A binder for this site on the DUF600 domain-containing protein from Actinomycetes has to reconcile different kinds of chemistry. Glycines, alanines and prolines offer small nonpolar surfaces, while charged and polar groups nearby are costly to strip of water unless they receive a partner in return.

The target sequence is: MSENVTAELIRALVDHMGGPVVDWDGWESLAMILEFPGGEFNEAHGFLYSPDGTISAVASDSGAVRPAVDAYTDSHYQPGEARPVQVLVQFDRGSGKYTVSIEDADETRWKMTPRNRNEFRDGLRPRFD

The starting design, a 63-residue minibinder, is: MEELREKGKAYWEWLARQFRHYRRIVRENPNATRDDRENFEDVLEDLRKFPEFREDLERLLRE

Modelled complex:
Amino acid sequence: MSENVTAELIRALVDHMGGPVVDWDGWESLAMILEFPGGEFNEAHGFLYSPDGTISAVASDSGAVRPAVDAYTDSHYQPGEARPVQVLVQFDRGSGKYTVSIEDADETRWKMTPRNRNEFRDGLRPRFD
Amino acid sequence: MEELREKGKAYWEWLARQFRHYRRIVRENPNATRDDRENFEDVLEDLRKFPEFREDLERLLRE
Repeated sequence: MSENVTAELIRALVDHMGGPVVDWDGWESLAMILEFPGGEFNEAHGFLYSPDGTISAVASDSGAVRPAVDAYTDSHYQPGEARPVQVLVQFDRGSGKYTVSIEDADETRWKMTPRNRNEFRDGLRPRFD
Repeated sequence: MEELREKGKAYWEWLARQFRHYRRIVRENPNATRDDRENFEDVLEDLRKFPEFREDLERLLRE
């Protein structure tokens, strides 16, 4: 199964994330958008969600997480198969539950801009209940 | 301050890439939309929220 590569992807994203986070110890869940312009991983950015309702913006160091991202896509795609254009990783660290959602065609499905980011903040919140 | 810079670096660099993208559109595309110009101004506002990157922002603006 690909559970090891998915767990390693999530671990890498968490270990290498940074941003203006007020409470690094208190966050409960994350939503991370991975961008693949032209088929190559370029960026990982998104949000942390805390129990008190605080939402913090984050990004992961793309160079540091690339080995884990490549391991994930190599394990889920055959050689020559089209790679994703976006991947959404949602993870709740208290329960250990996660969802990885793959977009293969529409580069705009999770295209966050400064003007629409508040809608993405709420819309990407992981819900595993 | 060095600890804050290390913690914020990935996110600030993401913002700087967004800024360069919208700055190029606004400067070079005669059909740049109102949304493009507003995104440019919004990302600049976000960059200014990081006092630990103030000198980096001044350099970015001079590019």

Every structure and every change in binding described here is computed, and none is measured. Each mutant carries replacements in the binder and is compared with the design it is made from, the current lead.

Does Tyr11Gly/Gln18Tyr/Phe50Val help or hurt? Tyr11 and Gln18 lie in the binder's first helix and Phe50 in a loop, but their contacts are unknown because the starting design cannot be placed reliably on the target.

It is predicted to hurt, and the starting design remains the current lead. The mutant cannot be placed reliably either, so contacts offer no explanation, and the three replacements cannot be judged separately.

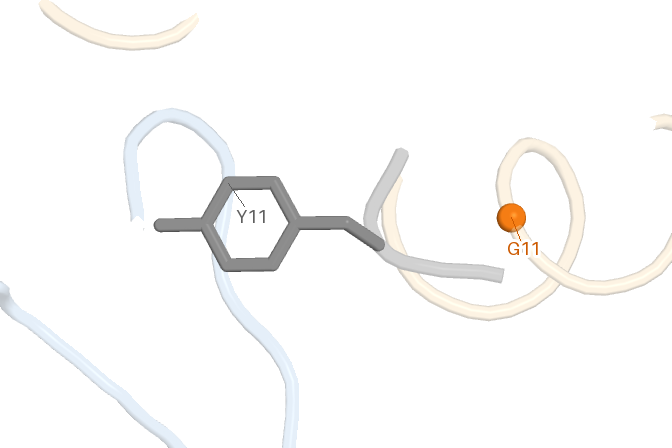
Tyr11Gly is shown with the old binder laid onto the new pose, the old side chain gray and the new residue orange; target residues, blue in close-ups, are too distant to appear. Here and below, any dashes link polar atoms that lie close in one sampled model; the text follows the consensus of the predictions, so the two can differ.

Trp14His, at a first-helix position whose contacts are likewise unknown, leaves binding about equal to that of the current lead. True or false?

False: the mutant is predicted to bind far better, and it becomes the current lead. The binder now has a well-defined position, with His14 hydrogen bonding to the target's Glu43 and resting against its His45. The compact, polar imidazole probably suits this polar patch better than a bulky indole does.

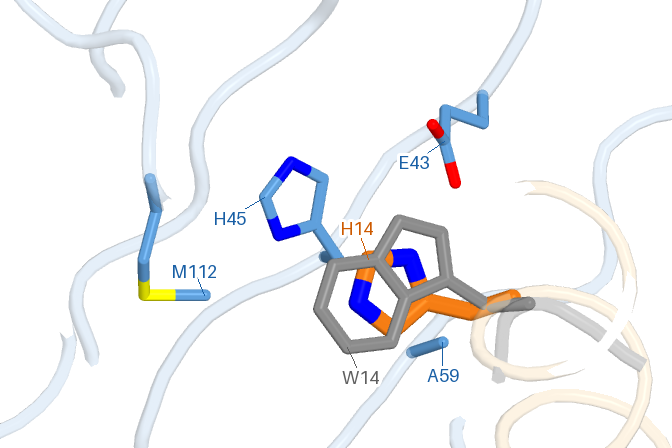
Trp14His is shown with target residues Glu43, His45, Ala59 and Met112.

Can you tell whether Arg17Thr/Asn39Asp/Phe50Met affects binding? Arg17, in the first helix, forms a salt bridge with target Glu43. Asn39, in the second, lies against target Pro114 and Arg115 and hydrogen bonds to the latter's backbone, while Phe50 covers target Pro20.

It seems to: predicted binding weakens, and the mutant is set aside. Asp39 keeps the asparagine's contacts, but Thr17 and Met50 have no lasting hold on the target. Losing the salt bridge and the aromatic contact may be responsible, although other contacts also shift and no replacement is isolated.

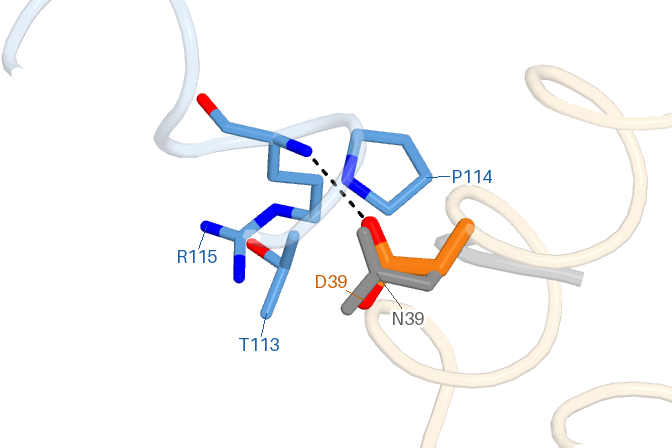
Asn39Asp is shown with target residues Thr113, Pro114 and Arg115.

How, does Lys7Ser/Gly8Thr change binding? In the first helix, Lys7 shares a backbone-to-backbone hydrogen bond with target Gly19, which Gly8 only grazes.

It leaves predicted binding about as it is, and the current lead stays. Ser7 keeps the hydrogen bond, which needs no particular side chain. Thr8 settles against target Gly19 and Pro20, but the added contact brings no evident benefit.

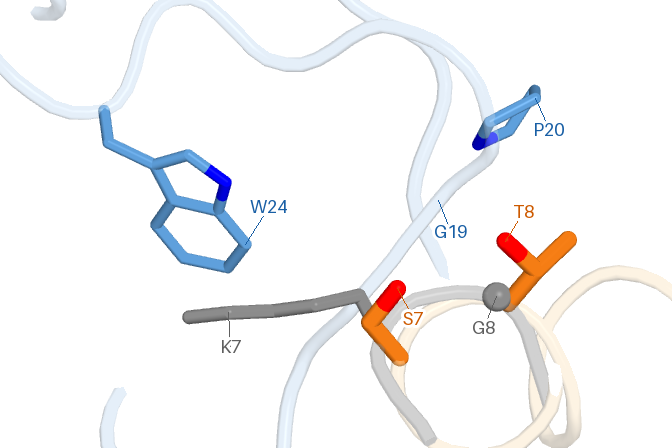
Lys7Ser/Gly8Thr is shown with target residues Gly19, Pro20 and Trp24.

After Tyr11Leu, does the binder hold the target more or less avidly? The tyrosine spans the target's loop residues Gly19 and Pro20 and its strand residues Ala57, Val58 and Ala59.

Less avidly, by prediction, so Tyr11 stays. Leucine still reaches target Pro20, Ala57 and Ala59 but misses Gly19 and Val58. A broad aromatic side chain probably covers this surface more fully than a shorter, branched one.

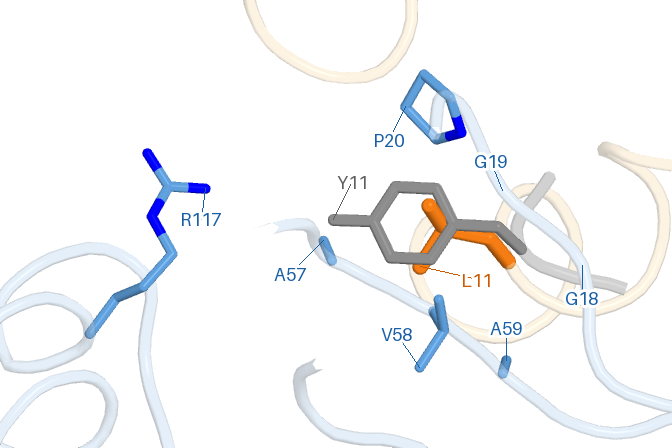
Tyr11Leu is shown with target residues including Gly19, Pro20, Ala57, Val58 and Ala59.

Does Val43Ser help or hurt? This valine, in the binder's second helix, makes only glancing contact with target Pro114.

It is predicted to help, and Ser43 joins the current lead. Serine's contact with the proline is just as marginal, so local packing does not explain the gain. Elsewhere, binder Gln18 gains a hydrogen bond to target Arg117 and Tyr11 loses touch with target Gly19, which suggests a small shift in how the binder sits.

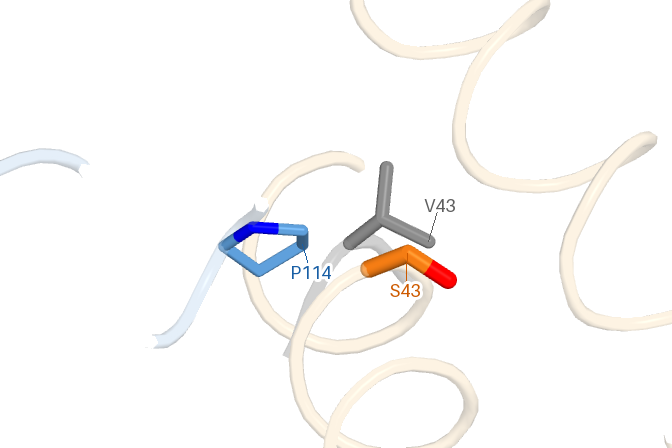
Val43Ser is shown beside target residue Pro114.

The Gly8Glu/Leu15Ile/Asp42Ala mutant and the current lead bind about equally: true or false? In the first helix, Gly8 brushes target Gly19 and Pro20, and Leu15 brushes target Arg117. In the second, Asp42 rests on target Pro114.

False: the mutant is predicted to bind worse and is dropped. Glu8 lies against target Pro20 and Ile15 remains peripheral, while Ala42 only skims target Pro114 and Arg115. Poorer coverage of Pro114 is a possible cause, but the other replacements may contribute.

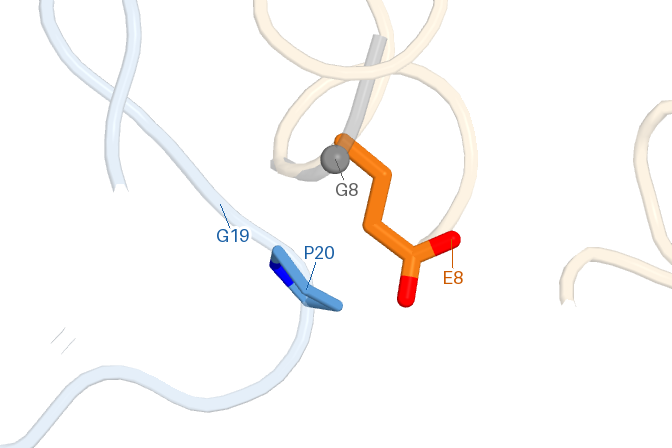
Gly8Glu is shown with target residues Gly19 and Pro20.

Would you say that Tyr11Asp/His14Tyr affects binding? Tyr11 covers target Pro20, Ala57, Val58 and Ala59, while His14 hydrogen bonds to target Glu43 and leans on target His45.

It seems to, strongly: predicted binding is far weaker, and the current lead stands. The mutant has no dependable position on the target. Aspartate would put a charge on a nonpolar patch, and tyrosine might crowd the histidine's polar site, though their shares of the loss are unknown.

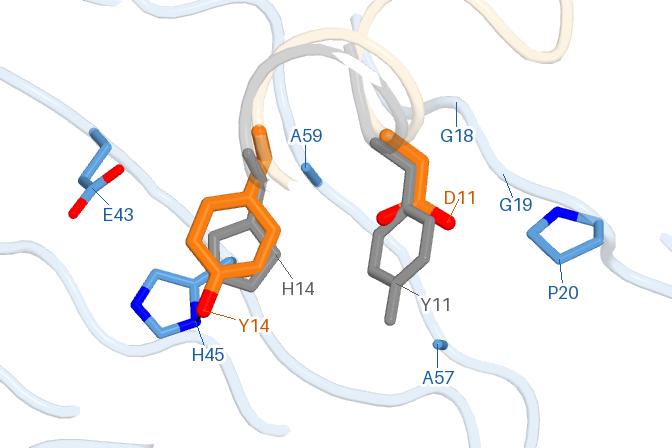
Tyr11Asp/His14Tyr is shown with target residues including Pro20, Glu43, His45, Ala57 and Ala59.

Briefly, what does His14Gln do to binding? It removes the ring that hydrogen bonds to target Glu43 and sits against target His45.

It erodes predicted binding, so His14 is kept. Glutamine hydrogen bonds to target His45 and touches both that residue and target Ala59, but the bond to Glu43 is gone, and binder Arg17 no longer nestles against that glutamate. Polarity alone seems insufficient; the ring's shape and its pairing with Glu43 probably matter.

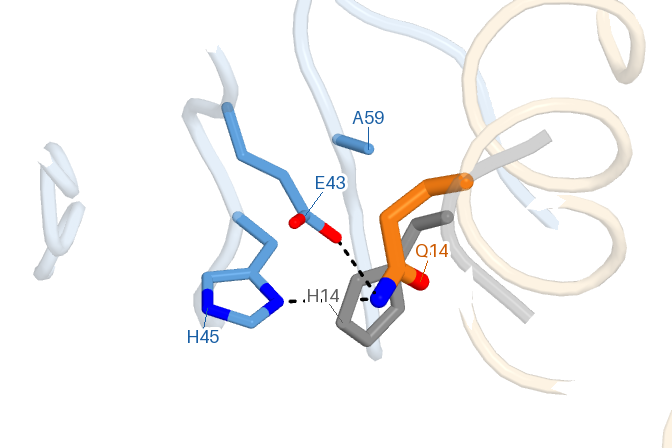
His14Gln is shown with target residues Glu43, His45 and Ala59.

With Arg17Lys, is the target bound more or less avidly? The arginine lies along target Glu43 and forms a salt bridge with it.

Apparently neither: computed binding looks unchanged, and the current lead stays. Lysine still touches target Glu43 and trades the salt bridge for a hydrogen bond to the backbone of target Asn42, while Tyr11 loses contact with target Ala59. Either long, positive side chain seems able to find a polar partner here.

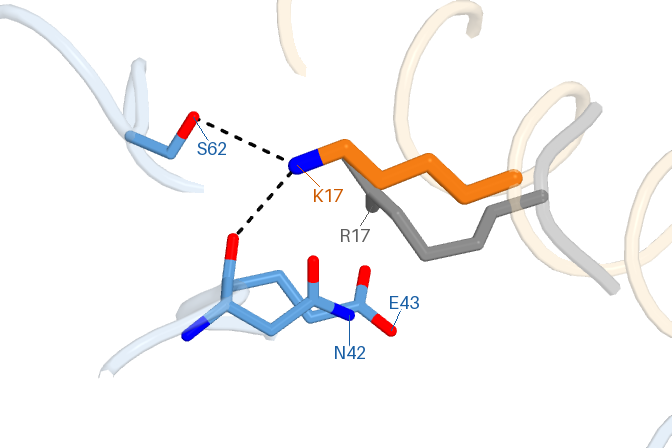
Arg17Lys is shown with target residues Asn42, Glu43 and Ser62.

Is Gly8Ser a help or a hindrance? The glycine sits in the first helix, just within reach of target Gly19 and Pro20.

It is predicted to be neither, and the current lead is unchanged. Serine touches the same residues just as lightly, and a new hydrogen bond from binder Arg17 to target Ser62 brings no clear advantage. Position 8 probably lies too near the rim for so small a change to count.

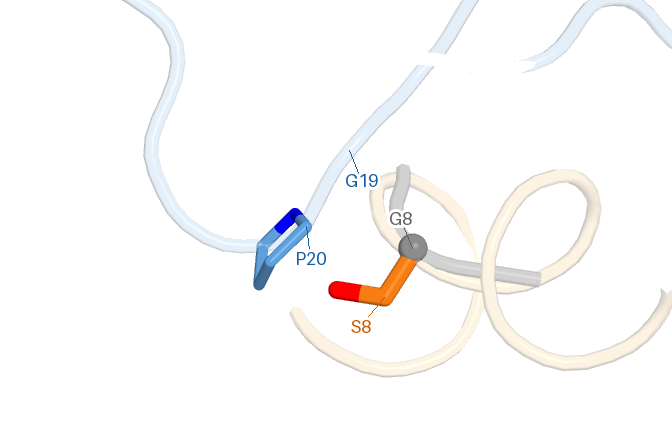
Gly8Ser is shown with target residues Gly19 and Pro20.

Is it true or false that the Lys7Thr mutant binds about as well as the current lead? Lys7 meets target Gly19 through a hydrogen bond between their backbones.

True: they are predicted to bind about equally, and Lys7 stays. Threonine preserves the bond, as serine does. With three different side chains tolerated, the main chain appears to supply the useful contact.

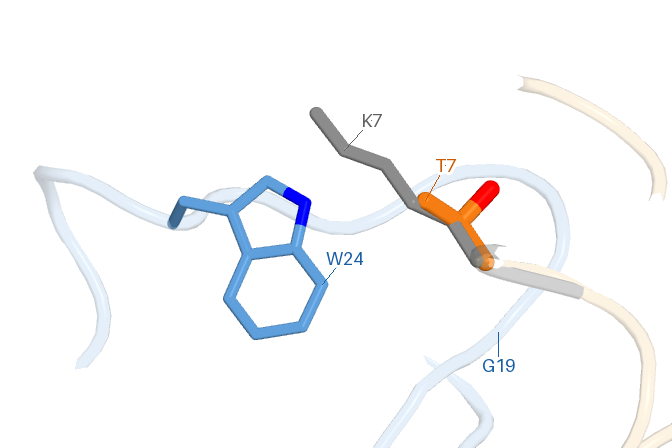
Lys7Thr is shown with target residues Gly19 and Trp24.

Does Asn39Phe have any effect on binding? From the second helix, Asn39 fits against target Pro114 and Arg115 and hydrogen bonds to the backbone of Arg115.

It appears to: modelled binding weakens, so Asn39 is retained. Phenylalanine keeps only the proline contact, and its ring cannot make the hydrogen bond. Binder Gln18 also loses its contacts with target Met112, Pro114 and Arg117, and binder Arg34 comes near the like charge of target Arg115. The bulky ring probably unsettles this whole region.

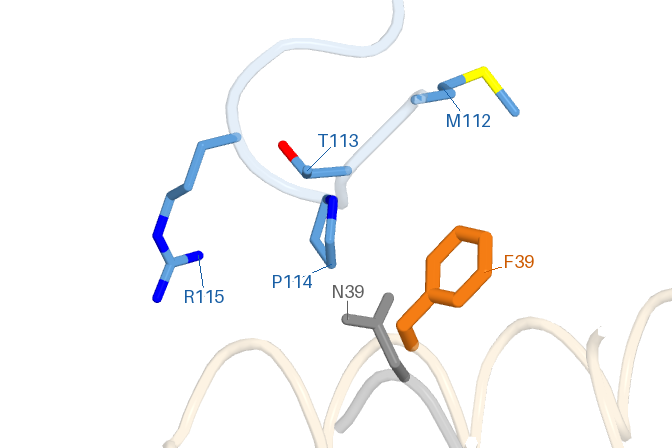
Asn39Phe is shown with target residues Met112, Thr113, Pro114 and Arg115.

How would you sum up the effect of Gly8Ser/Ala10Ile/Arg17Lys? Along the first helix, Gly8 skims target Gly19 and Pro20, Ala10 rests on target Ala59 and Ser60, and Arg17 pairs with target Glu43.

It boosts predicted binding, and all three replacements enter the current lead. Ile10 reaches target Gly18, Ser60 and Asp61, Lys17 hydrogen bonds to target Ser62 and the backbone of target Asn42, and Ser8 stays marginal. Binder His14 adds a hydrogen bond to target His45, and Lys7 meets target Trp24. Since the other two replacements are each neutral alone, the larger surface of isoleucine is the likeliest cause, although it may depend on their presence.

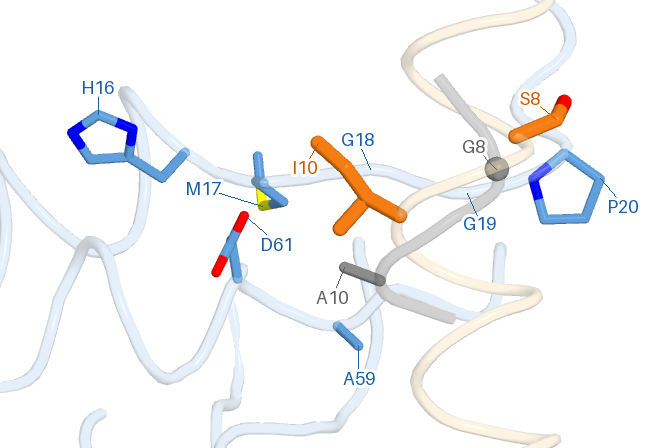
Gly8Ser/Ala10Ile is shown with target residues including Met17, Gly18, Gly19, Pro20, Ala59 and Asp61.

After Met1Ser/Asp42Val, is binding more or less avid? Met1, at the binder's amino terminus, has no persistent target contact, while Asp42 lies against target Pro114.

More avid, the prediction suggests, and this mutant becomes the current lead. Ser1 likewise has no persistent contact, and Val42 rests on the same proline. Binder Asn39 regains a contact with that proline, while Lys17 loses one with target Glu43. A nonpolar side chain plausibly suits the proline ring better than a carboxylate, though neither replacement is tested alone.

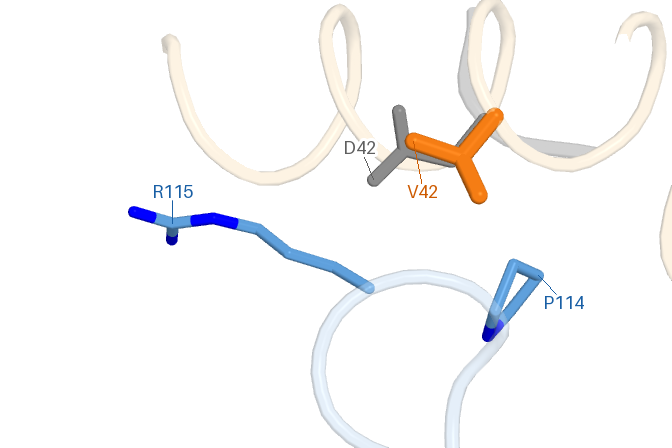
Asp42Val is shown with target residues Pro114 and Arg115.

Does Tyr11Glu/His14Trp help or hurt? Tyr11 spreads over target Gly19, Pro20 and Ala57 through Ala59, and His14 hydrogen bonds to target Glu43 and His45.

It is predicted to hurt greatly, and neither replacement is kept. Glu11 leaves the nonpolar patch for salt bridges with target Arg117 and Arg121. Trp14 touches target His45, Met112, Thr113, Pro114 and Arg117 but makes neither of the histidine's hydrogen bonds. The binder appears to shift, and its new contacts probably cannot repay those it loses.

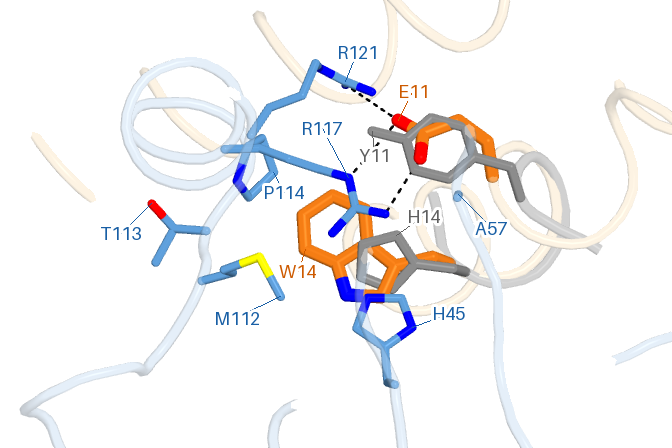
Tyr11Glu/His14Trp is shown with the old binder laid onto the new pose, among target residues including His45, Met112, Pro114, Arg117 and Arg121.

Asp35, in the second helix, forms a salt bridge with target Arg115. True or false: the Asp35Glu mutant and the current lead bind about equally?

True, as computed, and Asp35 stays. The longer glutamate loses the salt bridge and only brushes the arginine. This charge pair may be worth little, as is common where water competes for both partners.

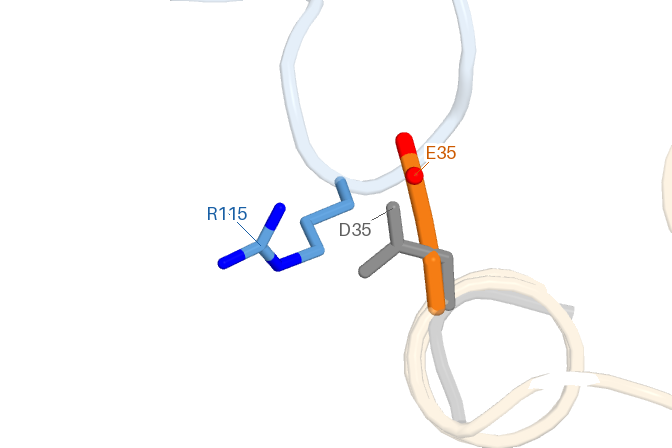
Asp35Glu is shown beside target residue Arg115.

In short, how does Val42Phe change binding? The valine, in the second helix, sits against target Pro114.

It leaves expected binding much the same, so Val42 is retained. Phenylalanine touches both target Pro114 and Arg115, while binder Lys17 loses its hydrogen bond to target Ser62. Once a nonpolar side chain covers the proline, extra bulk seems to add little.

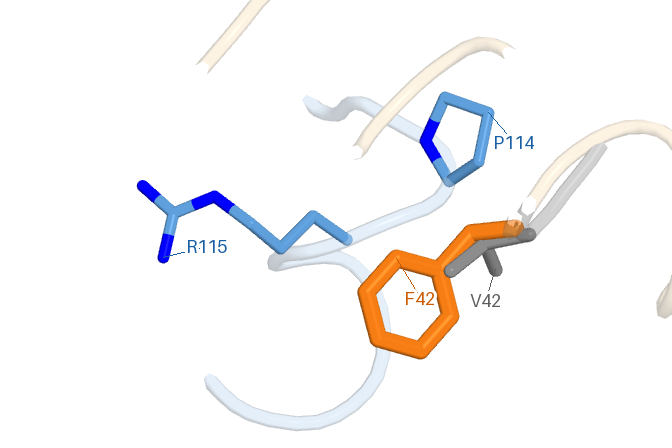
Val42Phe is shown with target residues Pro114 and Arg115.

The best design overall carries Met1Ser/Gly8Ser/Ala10Ile/Trp14His/Arg17Lys/Asp42Val/Val43Ser. It has a confidently modelled interface and is predicted to bind far better than the starting design.

Its sequence is: SEELREKSKIYWEHLAKQFRHYRRIVRENPNATRDDRENFEVSLEDLRKFPEFREDLERLLRE

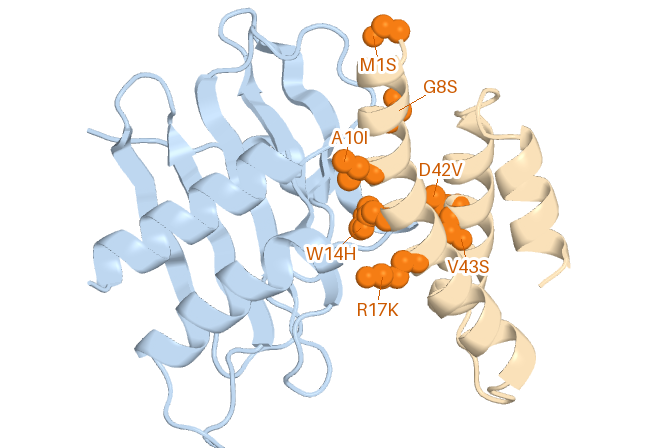
The whole final complex is shown with the target pale blue, the binder pale orange and the side chains that differ from the start as orange spheres.

Against this target, the predictions favor a binder anchored by positions 11 and 14 of its first helix. They prefer tyrosine at 11, spread over target Gly19, Pro20 and Ala57 through Ala59, and histidine at 14, hydrogen bonded to target Glu43 and His45. Beside these, isoleucine appears preferable to alanine at 10, and either lysine or arginine serves at 17. Binder Phe50 adds a contact with target Pro20 from a loop.

Around target Pro114 and Arg115, the predictions favor a compact side chain at binder position 39, such as asparagine, that can hydrogen bond to the target's backbone. They also favor serine over valine at 43 and, probably, a nonpolar group of at least valine's size at 42. Binder Gln18 and Tyr22 help enclose the proline, and binder Glu38 and Asp46 pair with target Arg115 and Arg117 respectively, though none of these is tested alone. Binder positions 7, 8 and 35 tolerate at least some changes.

The predictions argue against leucine at 11, tryptophan or glutamine at 14, and a bulky ring at 39. The largest predicted losses come when an acidic residue at 11 is combined with a large aromatic one at 14.